Biochemist: The target is a thioredoxin family protein from Gammaproteobacteria.

Target sequence: MRIILYTTAGCHLCELAEALLLQAKQQHPLTITYTEIGDDDDLVARYGTTIPVIEFDNGSQINWPFELDDILAKIN

Starting minibinder: SEEEEKRIRRELFYHYIEVKSELSPMEQAAEVIELLQEALRSDSLREALEKVREAIEKFEEVIEEYRDYYSEEEVEKAMTAFNNLKNFLEAVLQ

Structure prediction before any mutation:
């Protein structure tokens, strides 16, 4: 399953989100794509206040705060 | 200029990211984060910078009232993020 993590440089919360995704990857085959938003005005407008954001294969998204169980519920 | 406004808004975004990260454990700081979110959404740079000023004032009130609720490390990190934000605002307004 392909998952997108919307992130930016210097985002500590984004590091926490990545750690949760890596934990989920131990249970499920995931391909994690990182999208840097800070250099794209449209991405900042869309995701900047809610970052980190995870987008799943079906296009659904979750915004911080979230936990491992929130991620696993979207995968399963 | 348009180029300078884009640079200022990009700098503001990264200050917001730092502030959001450091204030996340501070339950009483939710309004500060909301004011900065309004600043990021403002079409007018003047309005955005006014929201930044309001956020700084609110943060100072939160710290004065609630600093004993948090560890010294949490307060220090939050103060550093806000001093950076204050310096940014002062530089822009010069």
């Amino acid at each position: 399953m392909r998952i997108i993590l919307y992130t930016t440089a210097g985002c500590h919360l984004c590091e926490l989100a990545e750690a949760l995704l890596l934990q989920a990857k131990q249970q499920h085959p995931l391909t994690i794509t990182y999208t840097e938003i800070g250099d794209d005005d449209d991405l900042v407008a869309r995701y900047g206040t809610t970052i980190p954001v995870i987008e799943f294969d079906n296009g659904s998204q979750i915004n911080w705060p979230f936990e491992l169980d929130d991620i696993l519920a979207k995968i399963n | 200029s348009e180029e300078e406004e884009k640079r200022i808004r990009r700098e503001l975004f990264y200050h917001y990211i730092e502030v959001k990260s450091e204030l996340s454990p501070m339950e009483q700081a939710a309004e500060v984060i909301e004011l900065l979110q309004e600043a990021l959404r403002s079409d007018s740079l003047r309005e955005a910078l006014e929201k930044v000023r309001e956020a700084i004032e609110k943060f100072e009130e939160v710290i004065e009232e609630y600093r004993d609720y948090y560890s010294e490390e949490e307060v220090e990190k939050a103060m550093t993020a806000f001093n950076n934000l204050k310096n940014f605002l002062e530089a822009v307004l010069q």

Structural biologist: All the structures and outcomes here come from computed predictions, and no affinity is measured.

Biochemist: Round 1 makes two substitutions in the binder, F13Y and L40M. What happens?

Structural biologist: Predicted binding is much weaker than for the parent, meaning the best design so far. In the parent, Phe13 on the binder's first helix nestles among target Thr8, Ile37, Val44 and Gly48, while Leu40 on its second helix touches target Thr49. The variant cannot be placed reliably. Tyrosine's hydroxyl may suit that largely nonpolar patch poorly, but either substitution could be responsible.

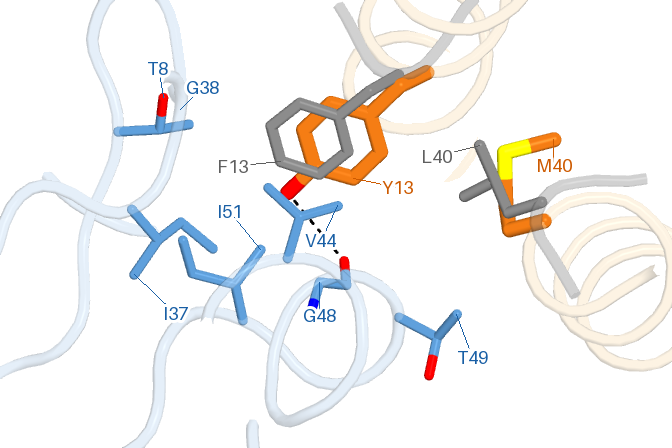
F13Y and L40M, with old side chains in gray, new ones in orange, and target residues including Thr8, Val44 and Thr49 in blue. Each close-up shows one of several predicted models, with close polar atoms joined by dashes; a bond that most other predictions lack is treated as absent in the text.

Biochemist: What about F13M with Y16K in round 2?

Structural biologist: Again predicted binding is far weaker, with no dependable pose. Binder Tyr16, also on the first helix, rests against target Thr49 in the parent and hydrogen-bonds to its backbone. Exchanging two rigid rings for flexible chains plausibly loosens the fit.

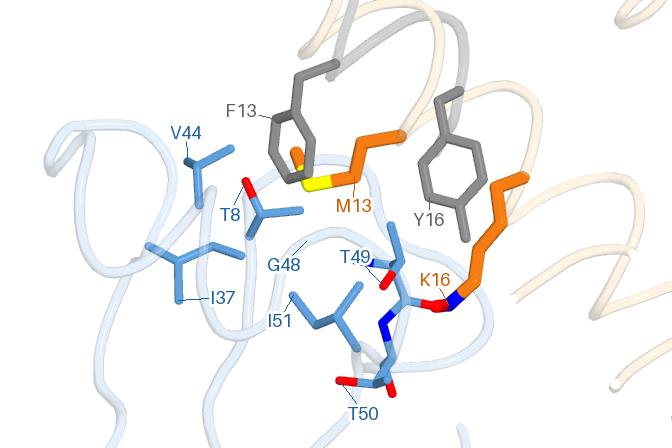
F13M and Y16K, with target Ile37, Val44, Gly48 and Thr49.

Biochemist: Round 3 tries F13P alone.

Structural biologist: That makes predicted binding much weaker and leaves the binder's position uncertain. Proline removes the aromatic ring that covers target Ile37 and Val44, and it lacks the backbone NH that a helix uses for hydrogen bonding. Lost packing and a distorted helix could both contribute.

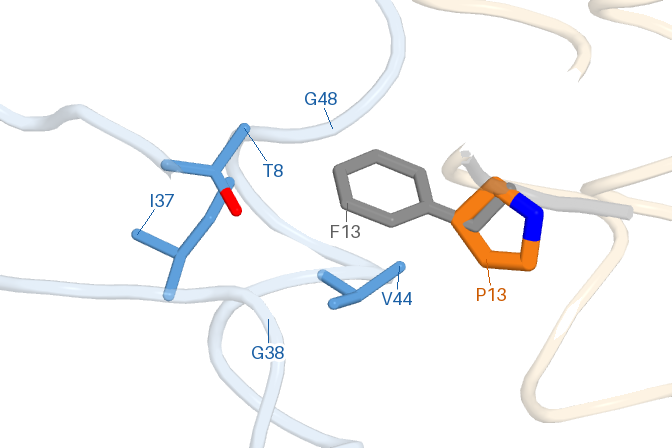
F13P laid onto the parent's pose, with target Thr8, Ile37 and Val44.

Biochemist: How does S21D fare in round 4?

Structural biologist: Predicted binding is about the same, so the parent stays. Ser21 on the binder's first helix only grazes target His12 and Leu13. Aspartate hydrogen-bonds to the backbone of both and sits against target Cys11 and His12. A carboxylate suits backbone NH groups near the start of a helix, yet the added contacts bring no clear gain here.

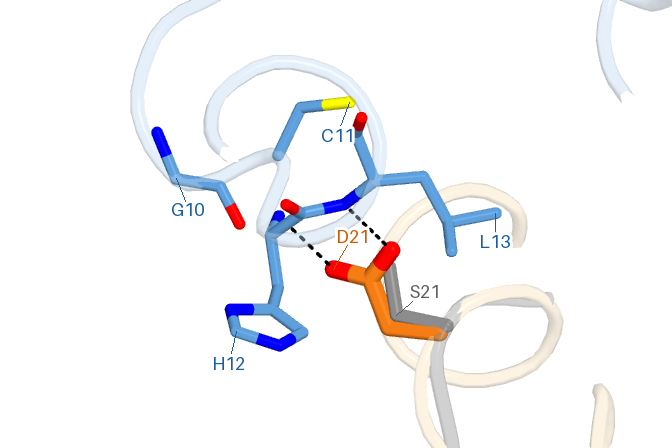
S21D, with target Gly10, Cys11, His12 and Leu13.

Biochemist: Round 5 pairs F13Y with K20Q.

Structural biologist: The pair gives far weaker predicted binding and no trustworthy pose. Lys20 on the parent's first helix lies against target Leu13 and hydrogen-bonds to the backbone of target Thr49 and Ile51. Glutamine is shorter and uncharged. F13Y is shared with round 1, which casts suspicion on the tyrosine, though neither round isolates it.

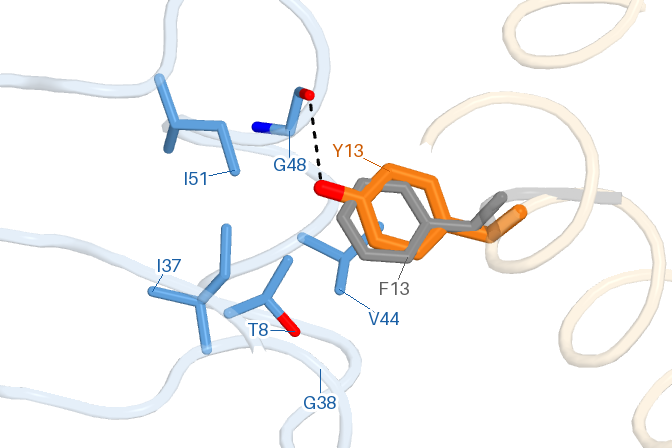
F13Y, with target Thr8, Ile37, Val44 and Ile51.

Biochemist: And F13D, I17S and K20Y together in round 6?

Structural biologist: Much weaker predicted binding, and the complex has no settled arrangement. Ile17 on the parent's first helix covers target Thr8 and Cys11. The variant shrinks that side chain, puts a charge in place of binder Phe13, and trades a slender lysine for a bulky ring. Any of these could disrupt the interface.

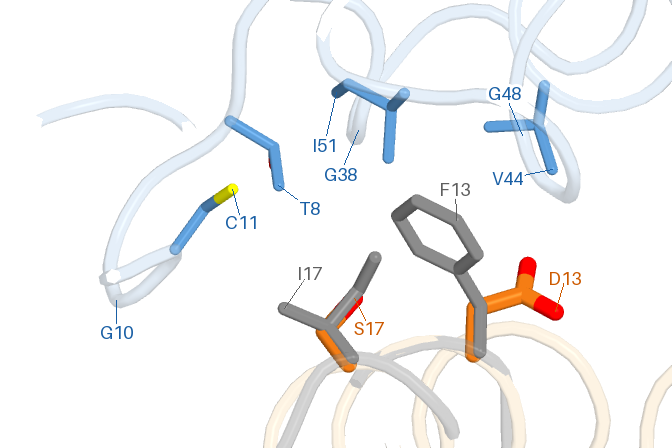
F13D and I17S laid onto the parent's pose, with target Thr8, Cys11 and Val44.

Biochemist: Round 7 brings Y14R and K20R. What comes of it?

Structural biologist: Predicted binding is stronger, and both substitutions pass into the new parent. On the binder's first helix, Arg14 gives up the tyrosine's hydrogen bond and packing with target Thr8 and finds no lasting partner. Binder Arg20 loses the bond to target Thr49 but keeps the one to the target's Ile51 backbone, and now lies against both Leu13 and Ile51. Its broad guanidinium group may fit that surface better, although the substitutions cannot be judged separately. Binder Phe13 also gains contact with target Gly38, and binder Ser21 hydrogen-bonds to the backbone of target His12.

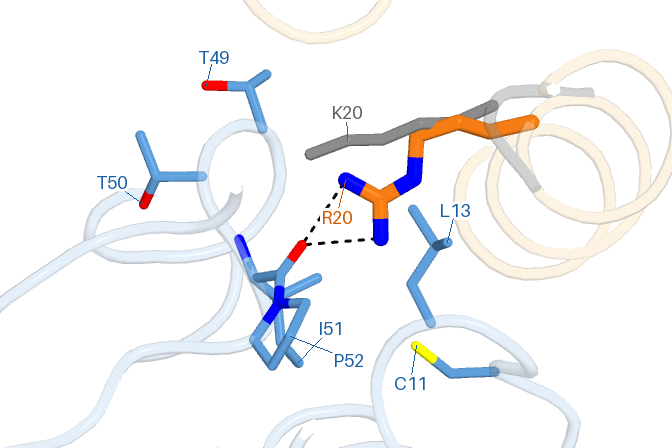
K20R, with target Leu13, Thr49, Ile51 and Pro52.

Biochemist: Round 8 combines S21D, E22Y and E65K.

Structural biologist: There is little change in predicted binding, and none is kept. Binder Asp21 touches target His12 and bonds to its backbone, as the serine already does. Binder positions 22 and 65, on the first and third helices, make no persistent target contact before or after, which fits the neutral result.

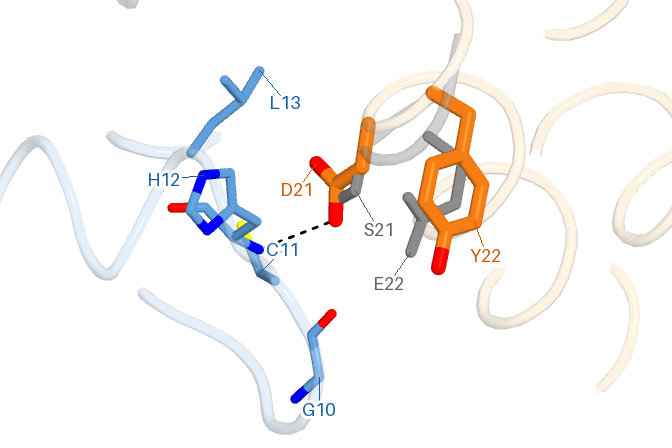
S21D and E22Y, with target Cys11, His12 and Leu13.

Biochemist: What do F13V and R41N do in round 9?

Structural biologist: They leave predicted binding far weaker, without a reliable pose. Valine is nonpolar but probably too short to span the target's Thr8, Ile37, Gly38, Val44 and Gly48 as phenylalanine does. Arg41 on the binder's second helix only brushes target Thr49 in the parent, so its replacement seems the less likely cause.

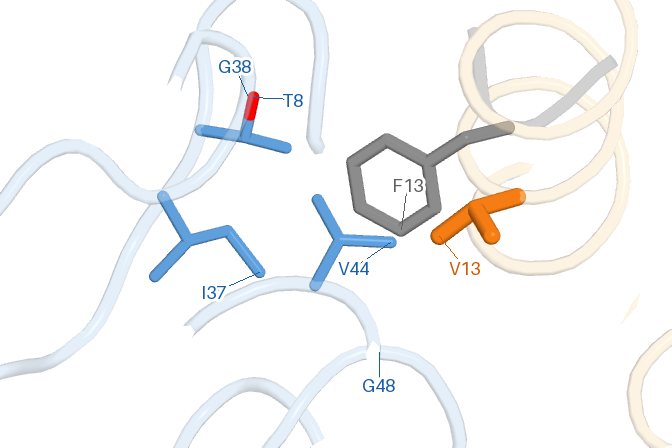
F13V, with target Thr8, Ile37, Gly38, Val44 and Gly48.

Biochemist: Round 10 is a single substitution, L40Y.

Structural biologist: Predicted binding comes out weaker. The tyrosine leans on target Thr49 as the leucine does, and binder Arg41 even gains packing and a hydrogen bond with that threonine. These contacts don't explain the decline.

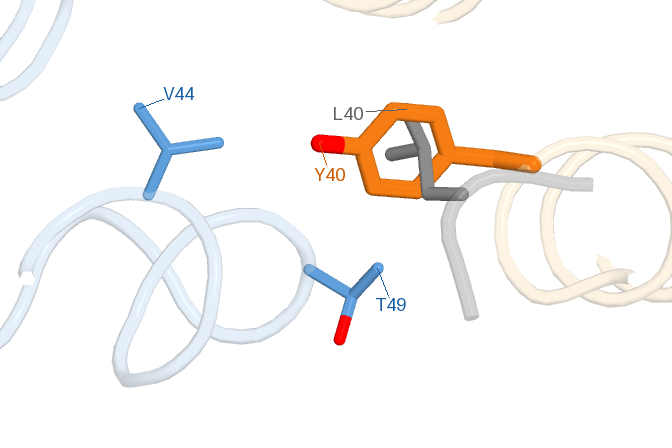
L40Y, with target Val44 and Thr49.

Biochemist: And Y16R in round 11?

Structural biologist: By itself it makes predicted binding much weaker, and the binder's placement becomes doubtful. The parent's Tyr16 rests on target Thr49. A flexible, charged arginine may be unable to replace that ring, either against the target or in supporting the binder's own fold.

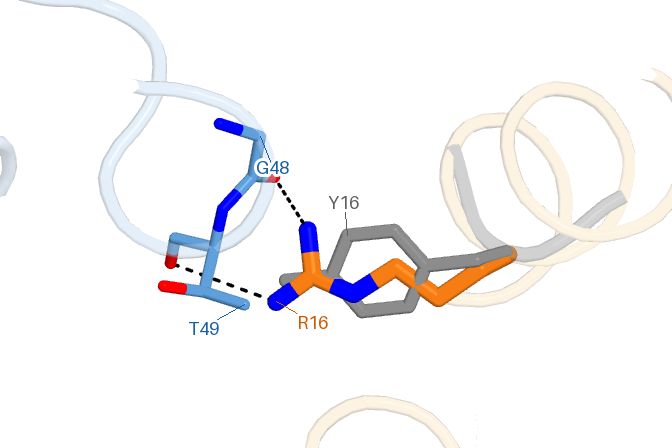
Y16R, with target Gly48 and Thr49.

Biochemist: Round 12 tries R20Q.

Structural biologist: Predicted binding holds about level, and the parent keeps arginine. Glutamine still touches target Leu13, but hydrogen-bonds to the target backbone at His12 and Leu13 instead of Ile51. Binder Lys6, Phe13 and Ile17 gain contacts with target Asp41, Ile51 and Gly10, respectively, while binder Gln37 leaves target Thr49. Position 20 apparently can do without a charge, which adds to the suspicion of F13Y in round 5.

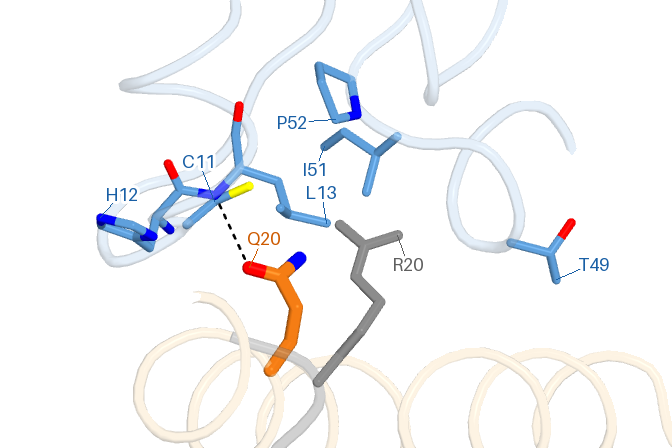
R20Q, with target His12, Leu13 and Ile51.

Biochemist: What follows from K6R, R41T and F82L in round 13?

Structural biologist: Stronger predicted binding, so all three are carried forward. On the binder's first helix, Lys6 hardly reaches target Asp41, whereas Arg6 forms a salt bridge with it, perhaps helped by arginine's longer reach. Binder Thr41 skims target Thr49 like the arginine before it, and binder Leu40 loses its contact there. Position 82, on the binder's fourth helix, has no regular target contact with either side chain. The salt bridge is a plausible explanation, but K6R is never tried alone.

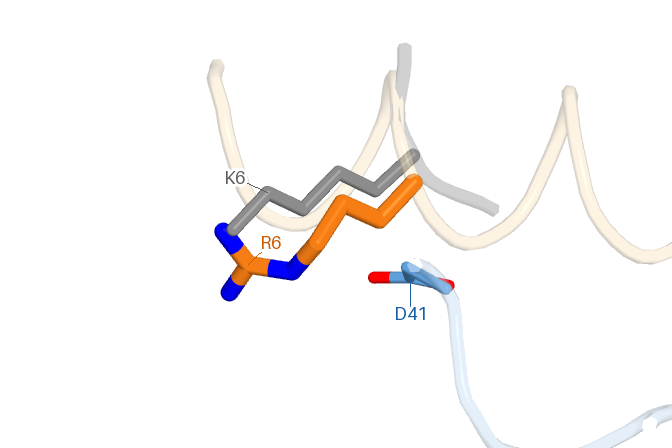
K6R, with target Asp41.

Biochemist: Round 14 makes R10S and F13Q.

Structural biologist: Predicted binding becomes far weaker, and no convincing pose emerges. Arg10 on the parent's first helix forms a salt bridge with target Asp41, and lies along target Asp39 while bonding to its backbone. Serine has neither that charge nor that length, and glutamine puts a polar amide where binder Phe13 offers a nonpolar ring. Both losses may matter.

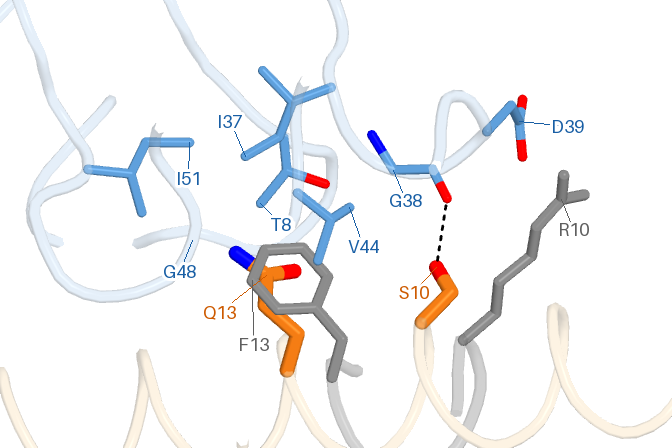
F13Q and R10S, with target Ile37, Asp39 and Val44.

Biochemist: How about Y16L and Q37A in round 15?

Structural biologist: With these, predicted binding is much weaker. Binder Tyr16 only lightly meets target Gly48 and Thr49 in this parent, and leucine makes no sustained contact. Gln37, on the binder's second helix, hydrogen-bonds to the backbone of target Thr49; alanine still touches that residue but has no side-chain donor. Binder Arg14 gains a salt bridge to target Asp39, and binder Leu40 meets target Gly48, but these apparently cannot offset losing the bond, the ring or both.

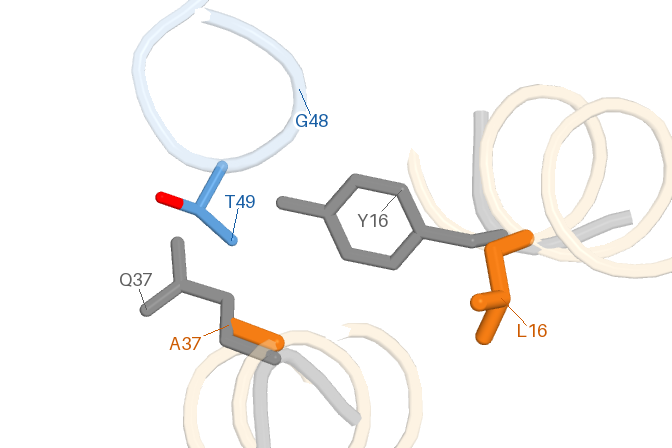
Q37A and Y16L, with target Gly48 and Thr49.

Biochemist: Round 16 applies S21D to the current parent.

Structural biologist: This time predicted binding is stronger, and the substitution is kept. Binder Asp21 retains the serine's hydrogen bond to the backbone of target His12 and adds packing against that residue. Similar contacts bring no clear benefit in rounds 4 and 8, so the gain may depend on the surrounding sequence. The contacts alone don't show why.

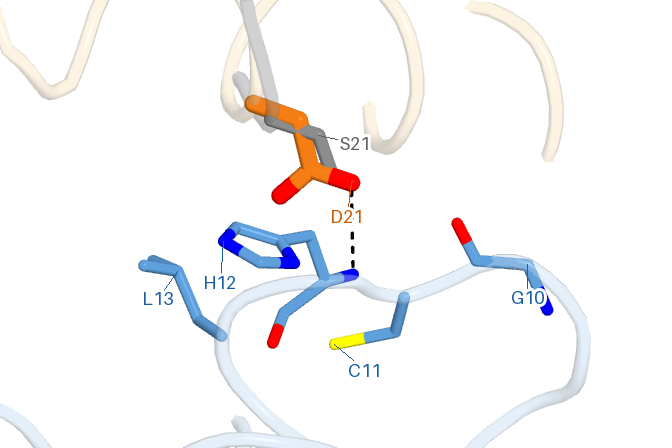
S21D, with target Gly10, Cys11, His12 and Leu13.

Biochemist: Round 17 pairs F13R with Q37S.

Structural biologist: Far weaker predicted binding results, with the pose unresolved. Arginine brings a charge to the patch around target Ile37 and Val44 that binder Phe13 covers. Serine is probably too short to reproduce the glutamine's bond to the backbone of target Thr49. Their effects can't be separated.

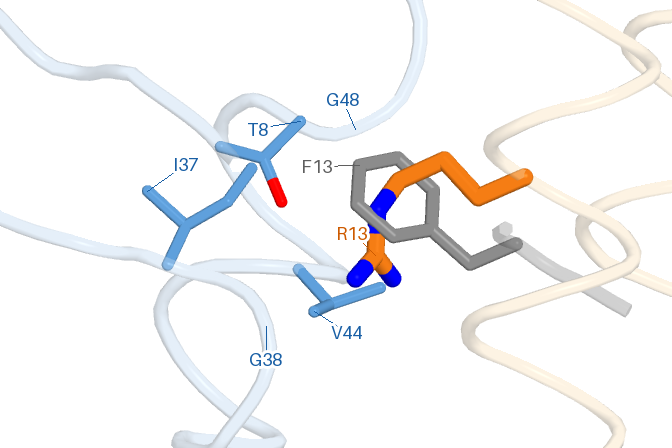
F13R, with target Thr8, Ile37, Val44 and Gly48.

Biochemist: And Y16R with R20G in round 18?

Structural biologist: Predicted binding is much weaker, and the binder has no well-defined placement. Glycine removes the side chain that lies on target Leu13 and Ile51 and bonds to the latter's backbone, and it tends to destabilize helices. However, Y16R alone is very damaging in round 11, so the glycine's share is unknown.

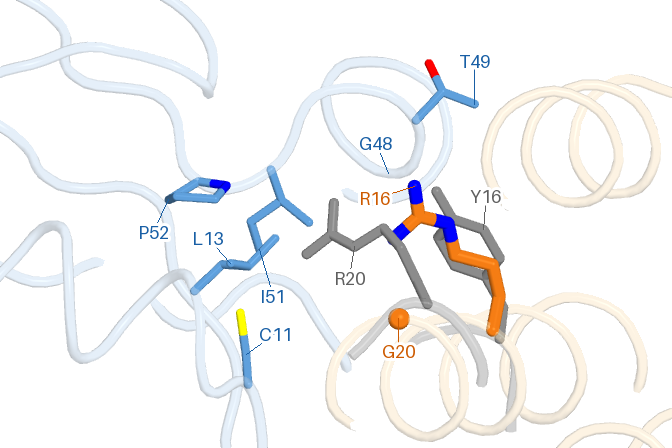
R20G and Y16R, with target Leu13, Thr49 and Ile51.

Biochemist: Which design is best overall?

Structural biologist: The one from round 16, whose predicted binding is much stronger than the starting design's, with a confidently modelled interface. It carries K6R, Y14R, K20R, S21D, R41T and F82L.

Final sequence: SEEEERRIRRELFRHYIEVRDELSPMEQAAEVIELLQEALTSDSLREALEKVREAIEKFEEVIEEYRDYYSEEEVEKAMTALNNLKNFLEAVLQ

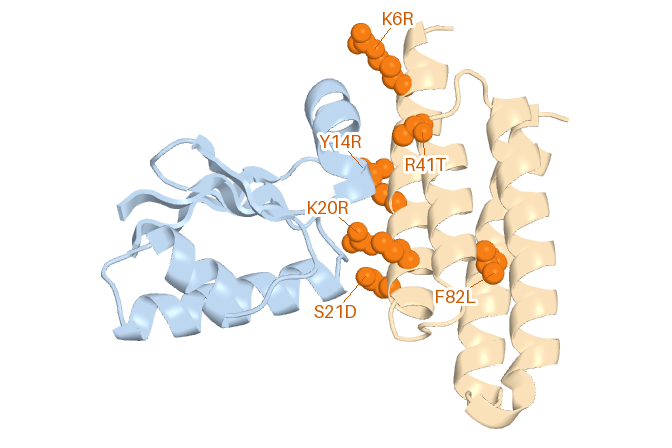
The whole final complex, with the target in pale blue, the binder in pale orange, and side chains that differ from the start as orange spheres.

Biochemist: So what does this target want from a binder?

Structural biologist: The predictions favor a helix with a nonpolar center and polar flanks. At the center, binder Phe13 fills the patch formed by target Thr8, Ile37, Gly38, Val44 and Gly48, and binder Ile17 covers target Thr8 and Cys11.

On one flank, arginines complement the target's acidic residues. Binder Arg10 pairs with target Asp41, and in the final model binder Arg14 pairs with target Asp39. Binder Arg6 can also reach target Asp41, though that bridge is not among the final model's main contacts.

On the other flank, the predictions favor side chains that hydrogen-bond to the target's backbone: binder Arg20 to target Ile51, binder Asp21 to target His12 and, from the second helix, binder Gln37 to target Thr49. Glutamine serves about as well at position 20 in an earlier parent, and aspartate at 21 helps in only one of the backgrounds tried. Binder Ser24 adds contact with target Leu13.

The predictions argue most consistently against replacing binder Phe13. Every variant without it has much weaker predicted binding, though only proline is tried alone. They also favor keeping binder Tyr16, despite its slight contact with the target, and avoiding tyrosine at binder position 40.